# Editing an antibody against a bacterial 4a-hydroxytetrahydrobiopterin dehydratase

The target was a bacterial 4a-hydroxytetrahydrobiopterin dehydratase, an enzyme of pterin cofactor recycling. Its site comprised helical surfaces and neighboring loop residues, including the end of the chain.

Target sequence: MNNKNIQHLLKSIPKWSLVKEEGIFKIQRCYKFKNFKQALNFTNMIGDMAENVGHHPSLLTEWGRVRVTWWSHSINGLQEIDVICAKKTDALDCF

Starting antibody Fv: VH: QVQLVESGGGLVQPGRSLRLSCAASGFSFRYVIMHWVRQVPGKGLEWVSGITMIESKMVYADFVKGRFTIARDNAKNSLFLQMNSLRAEDTALYYCAKAQHIDYRPIHGMDVWGQGTTVTVSS VL: AIQMTQSPSSLSASVGDRVTITCRTSQTVKNKLNWYQQKPGKAPKLLIYDATTLESGVPSRFSGSGYGTDFTLTISSLQPEDFATYFCQQTYSNPRAFGQGTKVEIK

This is the structural model for those sequences.
């Protein structure tokens, strides 16, 4: 992993948090919605995007919120594709 | 083939309501930001409203404030504009339009437009 | 709201002429400026987005330039099919305002 490259890229996704789970660095964002229907709709949109990209997140969907977590299993950490997918996720909710 | 078809226009009296519909086909409607734009015949274009894919953000031009509501039904590939408290100055041809959508990122150019539906507000 | 001013309001030119239309915004819109062509009785057609990027299928005689508040649409060699009204639109902030339009007529 190129730490300078990843740190630079993280500046482009300021609403995402760097977190560490079971020793693995990941990026995470929680989205809020009016109800479960909107949250589930957003979850399904992320699922479709992930299938097209061939890279998959962890998704936690609750009434009125979705927590999205990106990381790469192949390296047990973060790489450029995780930041790219975070940007694609943001685009699903951006006007 | 990508297509947008507006309907629901007509003649209404000031103060009354009208609901416009836009039927979409030929593209993945649920992944596209949608817009309404109006035009008085022989005049310029006026952006009315826009809505995101998940219906979490709806945006309106200043002149609309509180009178119009944009909505979408992704299961039916349909966009709507509920227009309340109509005024004579709302008389126009109303277009629905889709934003460009490349690689799940909206690029806010409106690349496909419908034929428009005419709204006339007159006593 | 960001004010959009196009110049000129109308112009007449001959086939083969270089035509330049300007769009000025009251605040910076960075590169978030689009150009549309509209012929009578037709819906607008997207020509250029993000100030300089040609939409697919648009002839290369059309070009856009600018950043910030001053933008230009250029038709390098005017063709008979280019008679139309041209609109700029900013997409940097809401409302996504259009300019008032520039009508291009052939002499």
């Amino acid at each position: 992993m190129n730490n300078k490259n990843i740190q630079h890229l993280l500046k482009s996704i300021p609403k995402w948090s760097l977190v560490k789970e079971e020793g693995i660095f990941k990026i995470q964002r929680c989205y809020k919605f009016k109800n479960f229907k909107q949250a589930l709709n957003f979850t399904n949109m992320i699922g479709d995007m992930a299938e097209n990209v061939g890279h998959h997140p962890s998704l936690l969907t609750e009434w009125g919120r979705v927590r999205v977590t990106w990381w790469s299993h192949s390296i047990n950490g973060l790489q450029e594709i995780d930041v790219i997918c975070a940007k694609k996720t943001d685009a699903l909710d951006c006007f | 083939q990508v297509q947008l078809v507006e309907s629901g226009g007509g003649l209404v009296q000031p103060g009354r309501s009208l609901r416009l519909s836009c039927a979409a086909s030929g593209f993945s409607f649920r992944y596209v930001i949608m817009h309404w734009v109006r035009q008085v015949p022989g005049k310029g274009l006026e952006w009315v409203s826009g809505i995101t894919m998940i219906e979490s953000k709806m945006v309106y031009a200043d002149f609309v404030k509180g009178r119009f509501t944009i909505a979408r039904d992704n299961a039916k590939n349909s966009l709507f504009l509920q227009m309340n408290s109509l005024r004579a100055e709302d008389t126009a041809l109303y277009y629905c339009a889709k934003a460009q959508h490349i690689d799940y990122r909206p690029i806010h150019g409106m690349d496909v437009w419908g034929q428009g539906t005419t709204v006339t507000v007159s006593s | 709201a960001i004010q959009m001013t196009q110049s000129p309001s109308s112009l007449s030119a001959s086939v083969g002429d270089r035509v330049t239309i300007t769009c000025r915004t009251s605040q910076t819109v960075k590169n978030k400026l689009n150009w549309y062509q509209q012929k009578p009785g037709k819906a607008p057609k997207l020509l250029i987005y993000d100030a300089t990027t040609l939409e697919s299928g648009v002839p290369s005689r059309f070009s856009g330039s600018g950043y910030g508040t001053d933008f230009t649409l250029t038709i390098s060699s005017l063709q008979p099919e280019d008679f139309a009204t041209y609109f700029c639109q900013q997409t940097y902030s809401n409302p996504r305002a259009f300019g008032q339009g520039t009508k291009v007529e052939i002499k």

All structures and binding effects here were model predictions, so experiments might show something different. Numbering runs sequentially along each chain. Antibody residues are labeled heavy or light, and unlabeled residues belong to the target.

Initially, heavy CDR-H1 and CDR-H2 met the helix bearing N41, F42, M45 and D48, while CDR-H3 reached K88 and L92. Both chains surrounded the terminal F95. Each variant was built on and compared with the best design so far, called the reference.

## Heavy M53I

Heavy M53I was predicted to bind worse. In CDR-H2, the methionine had rested against M45 and L92, whereas the variant could not be placed reliably. Isoleucine is also hydrophobic, but its shorter, branched shape may have suited this patch less well.

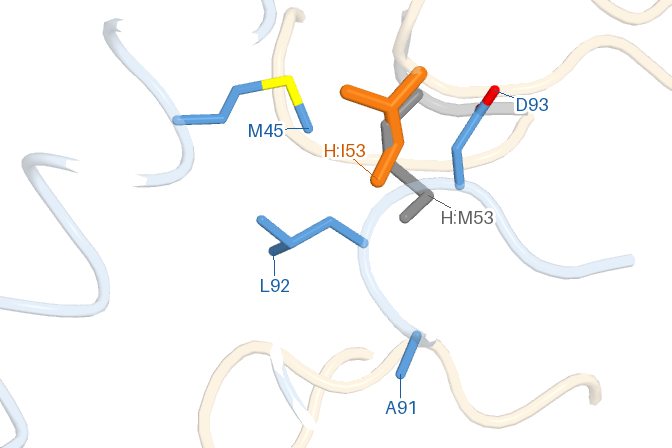
Heavy M53I near M45, A91, L92 and D93, with the old side chain gray, the new one orange and target residues blue. These views use one predicted model apiece and draw its polar contacts as dashes; the text counts only contacts that most of the models share.

## Heavy E55D + D103P + R105Y + light R96T

Predicted affinity was lower with heavy E55D + D103P + R105Y + light R96T, and the binding geometry was uncertain. Heavy E55 and R105 had only grazed the target. However, proline could not replace heavy D103's salt bridge to K88, and light R96, in CDR-L3, had lain against F95 and hydrogen-bonded to its backbone. Either substitution could have been costly.

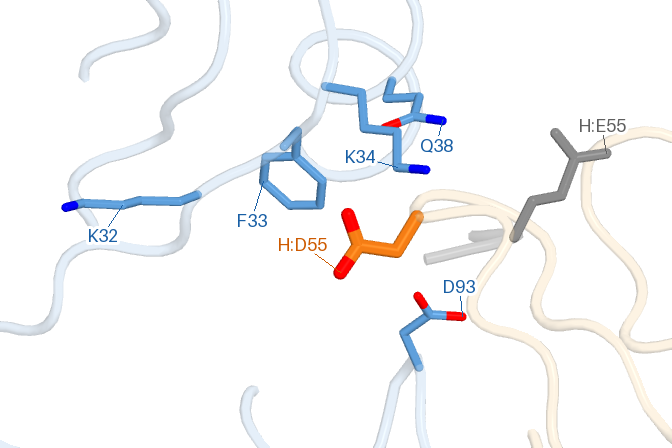
Heavy E55D near F33, K34 and Q38.

## Heavy G50R + S56N + R105K + light R96L

Heavy G50R + S56N + R105K + light R96L ranked worse, with no dependable model of the complex. Arginine added bulk where heavy G50 had skirted F95, asparagine replaced the serine hydrogen-bonded to D93, and leucine removed light R96's polar group. The lysine kept the charge at a peripheral position. Their effects could not be separated.

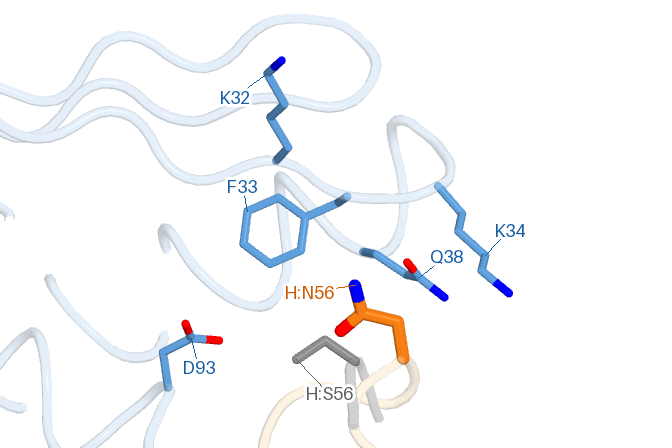
Heavy S56N near F33, Q38 and D93.

## Heavy Y31R + G50K + M53I + light N94S

Predicted binding was reduced by heavy Y31R + G50K + M53I + light N94S, and the variant's placement was unresolved. It gave up heavy Y31's ring against M45 and its hydrogen bond to D48, changed two residues bordering F95, and repeated an edit that had been unfavorable alone.

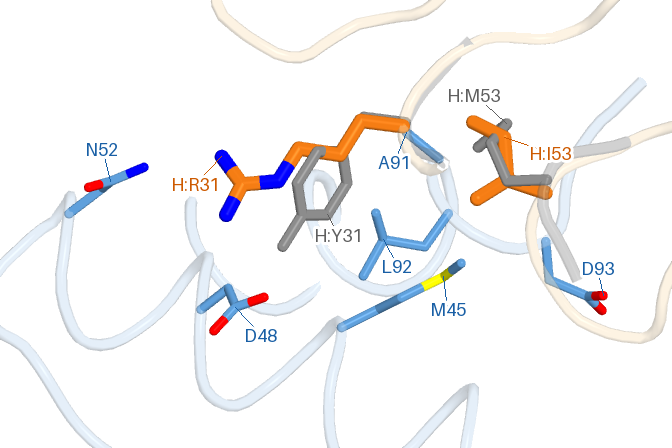
Heavy Y31R + M53I near M45, D48 and L92, with the variant laid onto the earlier design's pose.

## Heavy R30T + Y31N + G50L + light R96M

The variant heavy R30T + Y31N + G50L + light R96M was predicted to bind worse. It replaced side chains that had hydrogen-bonded to N41, D48 and the F95 backbone, and enlarged heavy G50. Losing those bonds or crowding F95 might explain the result, but no trustworthy structure emerged.

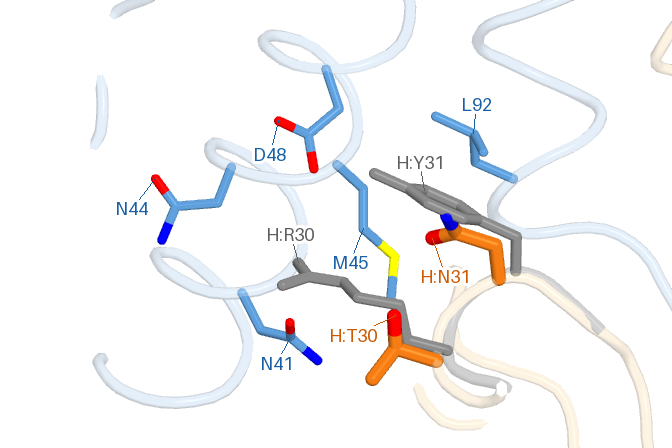
Heavy R30T + Y31N near N41, M45 and D48, with the variant overlaid on the earlier design's pose.

## Heavy I54F + V59W

With heavy I54F + V59W, predicted affinity decreased. Heavy I54 had nestled among F33, F42, M45 and D93, and heavy V59 had touched F95. Larger aromatic rings may have overfilled either space, though the new contacts could not be established. The starting design remained the reference.

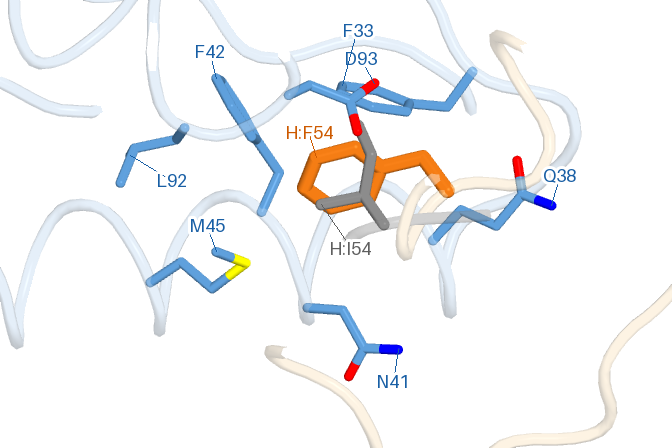
Heavy I54F near F33, F42, M45 and D93.

## Heavy R105E + H108Y

Heavy R105E + H108Y, both in CDR-H3, ranked better and became the reference. Heavy position 105 went from brushing A91 to brushing K88, whose positive charge plausibly suited glutamate. The tyrosine only grazed C94, whereas the histidine had lain against F95. These faint contacts did not clearly explain the gain.

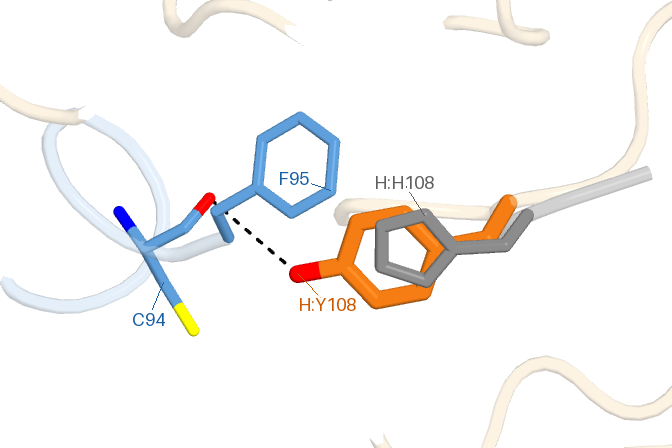
Heavy H108Y beside C94 and F95.

## Heavy Y31F + T52S + I54V + E55S

Predicted affinity was far higher with heavy Y31F + T52S + I54V + E55S, and all four edits were carried forward. Heavy F31 lacked the tyrosine's hydrogen bond to D48 but kept M45 and reached L92, while heavy R30 formed a salt bridge with D48. The ring thus met hydrophobic neighbors while the acid gained a charged partner.

Heavy V54 retained contact with F33, N41, F42 and M45, heavy S55 kept a backbone hydrogen bond to Q38, and heavy S52 eased away from F95. Elsewhere, heavy I33 reached C94 and heavy K57 reached F95, although heavy D103 lost a backbone hydrogen bond to K88. Smaller side chains may have let CDR-H2 settle more comfortably, but no edit could be credited alone.

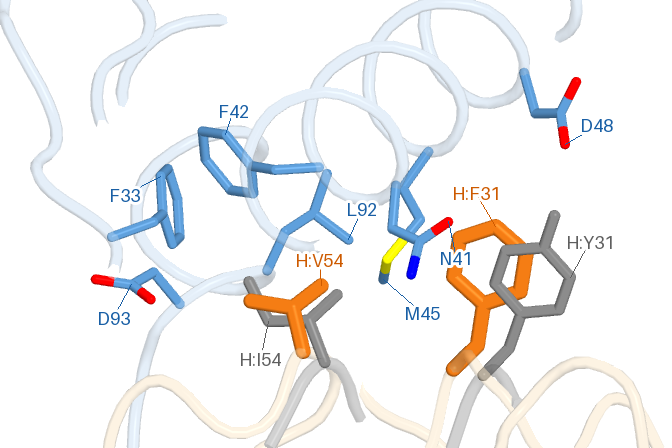
Heavy Y31F + I54V near F33, F42, M45, D48 and L92.

## Heavy I33L + V54T + S56D + light N94T

Heavy I33L + V54T + S56D + light N94T was predicted to bind far worse. Heavy S56's hydrogen bond to D93 gave way to two neighboring negative charges, a likely source of repulsion. The more polar heavy T54 lost F33 and N41, heavy L33 lost C94, and heavy S55's bond to Q38 disappeared. Light position 94 still touched F95.

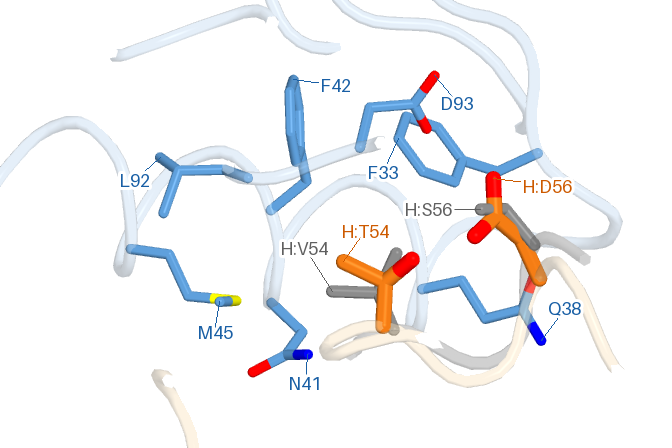
Heavy V54T + S56D near F33, F42, M45 and D93.

## Heavy G50R

Heavy G50R alone ranked far worse, leaving the complex poorly defined. The glycine sat at the base of CDR-H2, just beside F95, and probably left room for its ring. Crowding would also fit the earlier variants carrying arginine, lysine or leucine here.

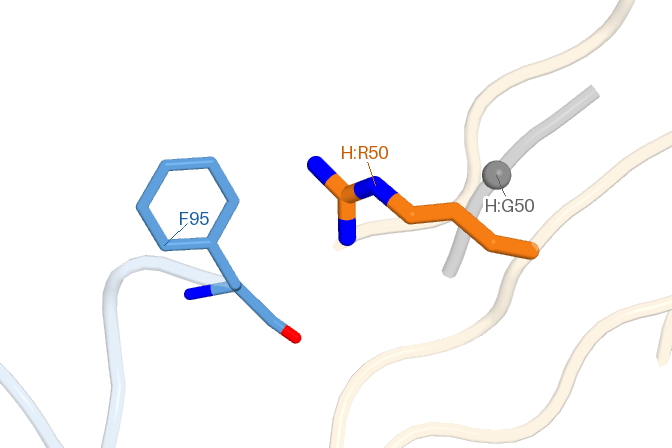
Heavy G50R beside F95.

## Heavy V32H

Predicted binding was improved by heavy V32H, which joined the reference. Neither side chain made lasting contact with the target, yet heavy R30 gained contact with M45 and heavy V54 a backbone hydrogen bond to Q38. The effect was probably indirect, perhaps through the shape of CDR-H1.

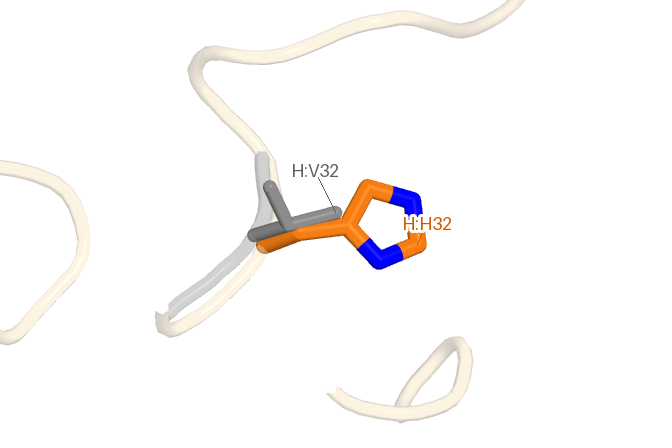
Heavy V32H, with no target residue close enough to be drawn.

## Heavy G50R + S55T + Y108N + light R96K

Predicted affinity was far lower for heavy G50R + S55T + Y108N + light R96K, whose orientation was uncertain. In the reference, heavy S55 bonded to Q38, and heavy Y108 now lay against C94 and F95, joining light R96 in hydrogen-bonding to the F95 backbone. Shortening those two side chains might have hurt, but heavy G50R could have accounted for the loss by itself.

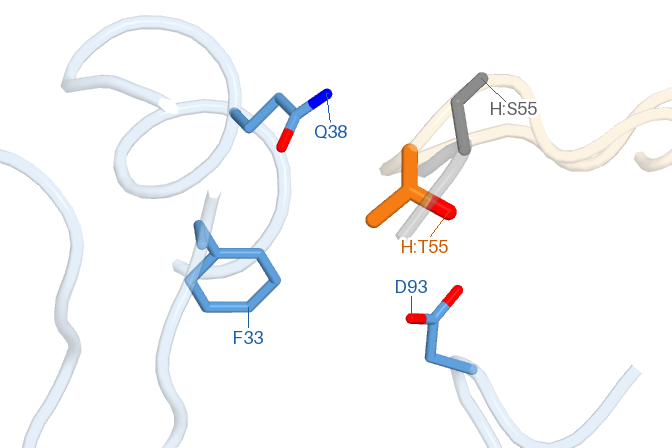
Heavy S55T near F33, Q38 and D93.

## Heavy H101M + P106A + light N94D + P95V

Heavy H101M + P106A + light N94D + P95V was predicted to bind better and became the reference. Heavy M101 newly brushed L92, and heavy A106 brushed A91 and C94. Light position 94 stayed against F95, and light position 95 stayed clear of the target.

Replacing prolines may have let the loops adjust: heavy D103 regained its backbone hydrogen bond to K88, and heavy Y104 gained contact with M49 and a hydrogen bond to N52. The gain came even though heavy V54 left M45 and heavy K57 lost its salt bridge and hydrogen bond to D93.

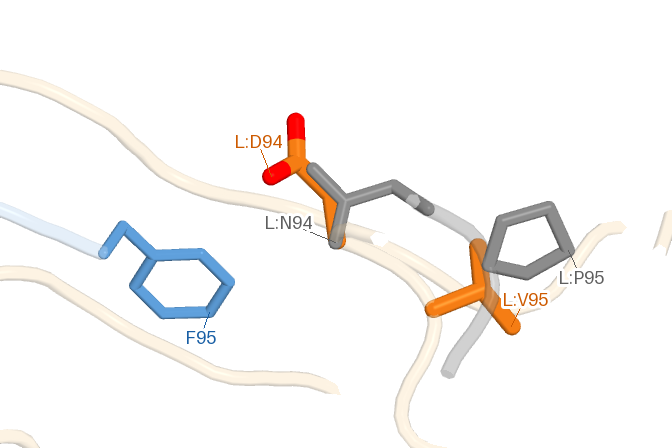
Light N94D + P95V near F95.

## Heavy V54N + S55Q

Heavy V54N + S55Q ranked worse. The asparagine stayed against F33 and F42 and traded contact with N41 for a hydrogen bond to D93. The glutamine lost the backbone bond to Q38, and heavy S56 left F33. The new hydrogen bond may not have repaid those losses or the cost of placing an amide beside phenylalanines.

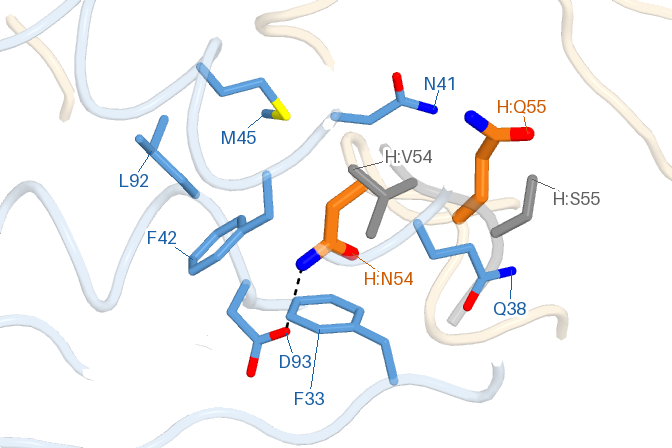
Heavy V54N + S55Q near F33, Q38, F42 and D93.

## Heavy R30D + F31D + S52Q + Y104F

Predicted affinity decreased sharply with heavy R30D + F31D + S52Q + Y104F. The aspartates gave up the D48 salt bridge and the ring's contacts with M45, D48 and L92, bringing negative charge toward an acidic residue. Without a hydroxyl, heavy F104 lost the N52 hydrogen bond and shifted from M49 toward I84 and K87. Heavy Q52 gained hydrogen bonds to the backbone of D93 and C94, apparently too little compensation.

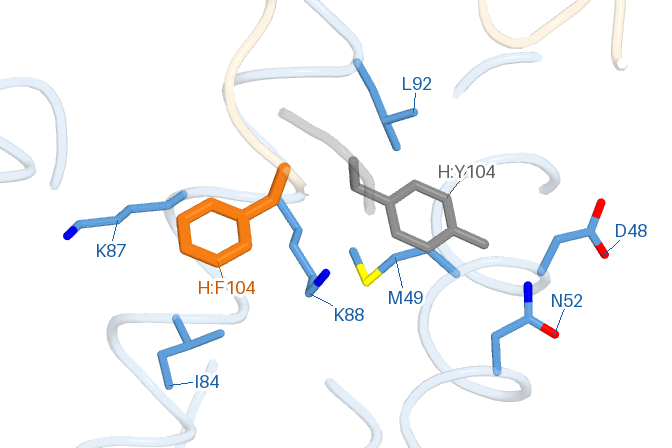
Heavy Y104F near M49, N52, I84, K87 and K88.

## The final design

The best design carried heavy Y31F + V32H + T52S + I54V + E55S + H101M + R105E + P106A + H108Y + light N94D + P95V. It was predicted to bind far better than the start, with a confidently modeled interface.

Final sequence: VH: QVQLVESGGGLVQPGRSLRLSCAASGFSFRFHIMHWVRQVPGKGLEWVSGISMVSSKMVYADFVKGRFTIARDNAKNSLFLQMNSLRAEDTALYYCAKAQMIDYEAIYGMDVWGQGTTVTVSS VL: AIQMTQSPSSLSASVGDRVTITCRTSQTVKNKLNWYQQKPGKAPKLLIYDATTLESGVPSRFSGSGYGTDFTLTISSLQPEDFATYFCQQTYSDVRAFGQGTKVEIK

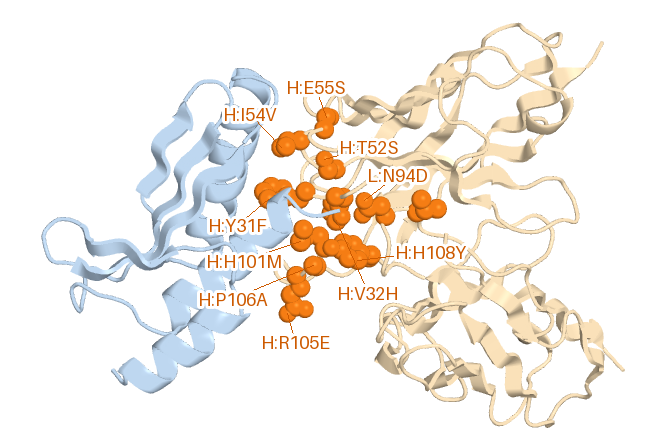
The final complex, with the target pale blue, the antibody pale orange and side chains that differ from the start as orange spheres.

## What this target wants from a binder

The predictions favored hydrophobic cover for M45 and L92, supplied by heavy F31 and M53, and a compact nonpolar residue at heavy position 54 against F33 and F42. F95 was enclosed by heavy I33, H35, K57, V59 and Y108 and light D94 and R96, with the tyrosine and arginine bonding to its backbone and heavy G50 apparently leaving room.

Around these patches, the favored design matched polar partners: positive heavy R30 with D48, negative heavy D103 with K88, heavy Y104's hydroxyl with N52, heavy S56's with D93, and a backbone bond from heavy S55 to Q38.

The clearest edits to avoid, each tested alone, were heavy G50R and M53I. Combined edits also argued, less directly, against acids facing D48 or D93, bulky or polar residues at heavy position 54, and replacing light R96.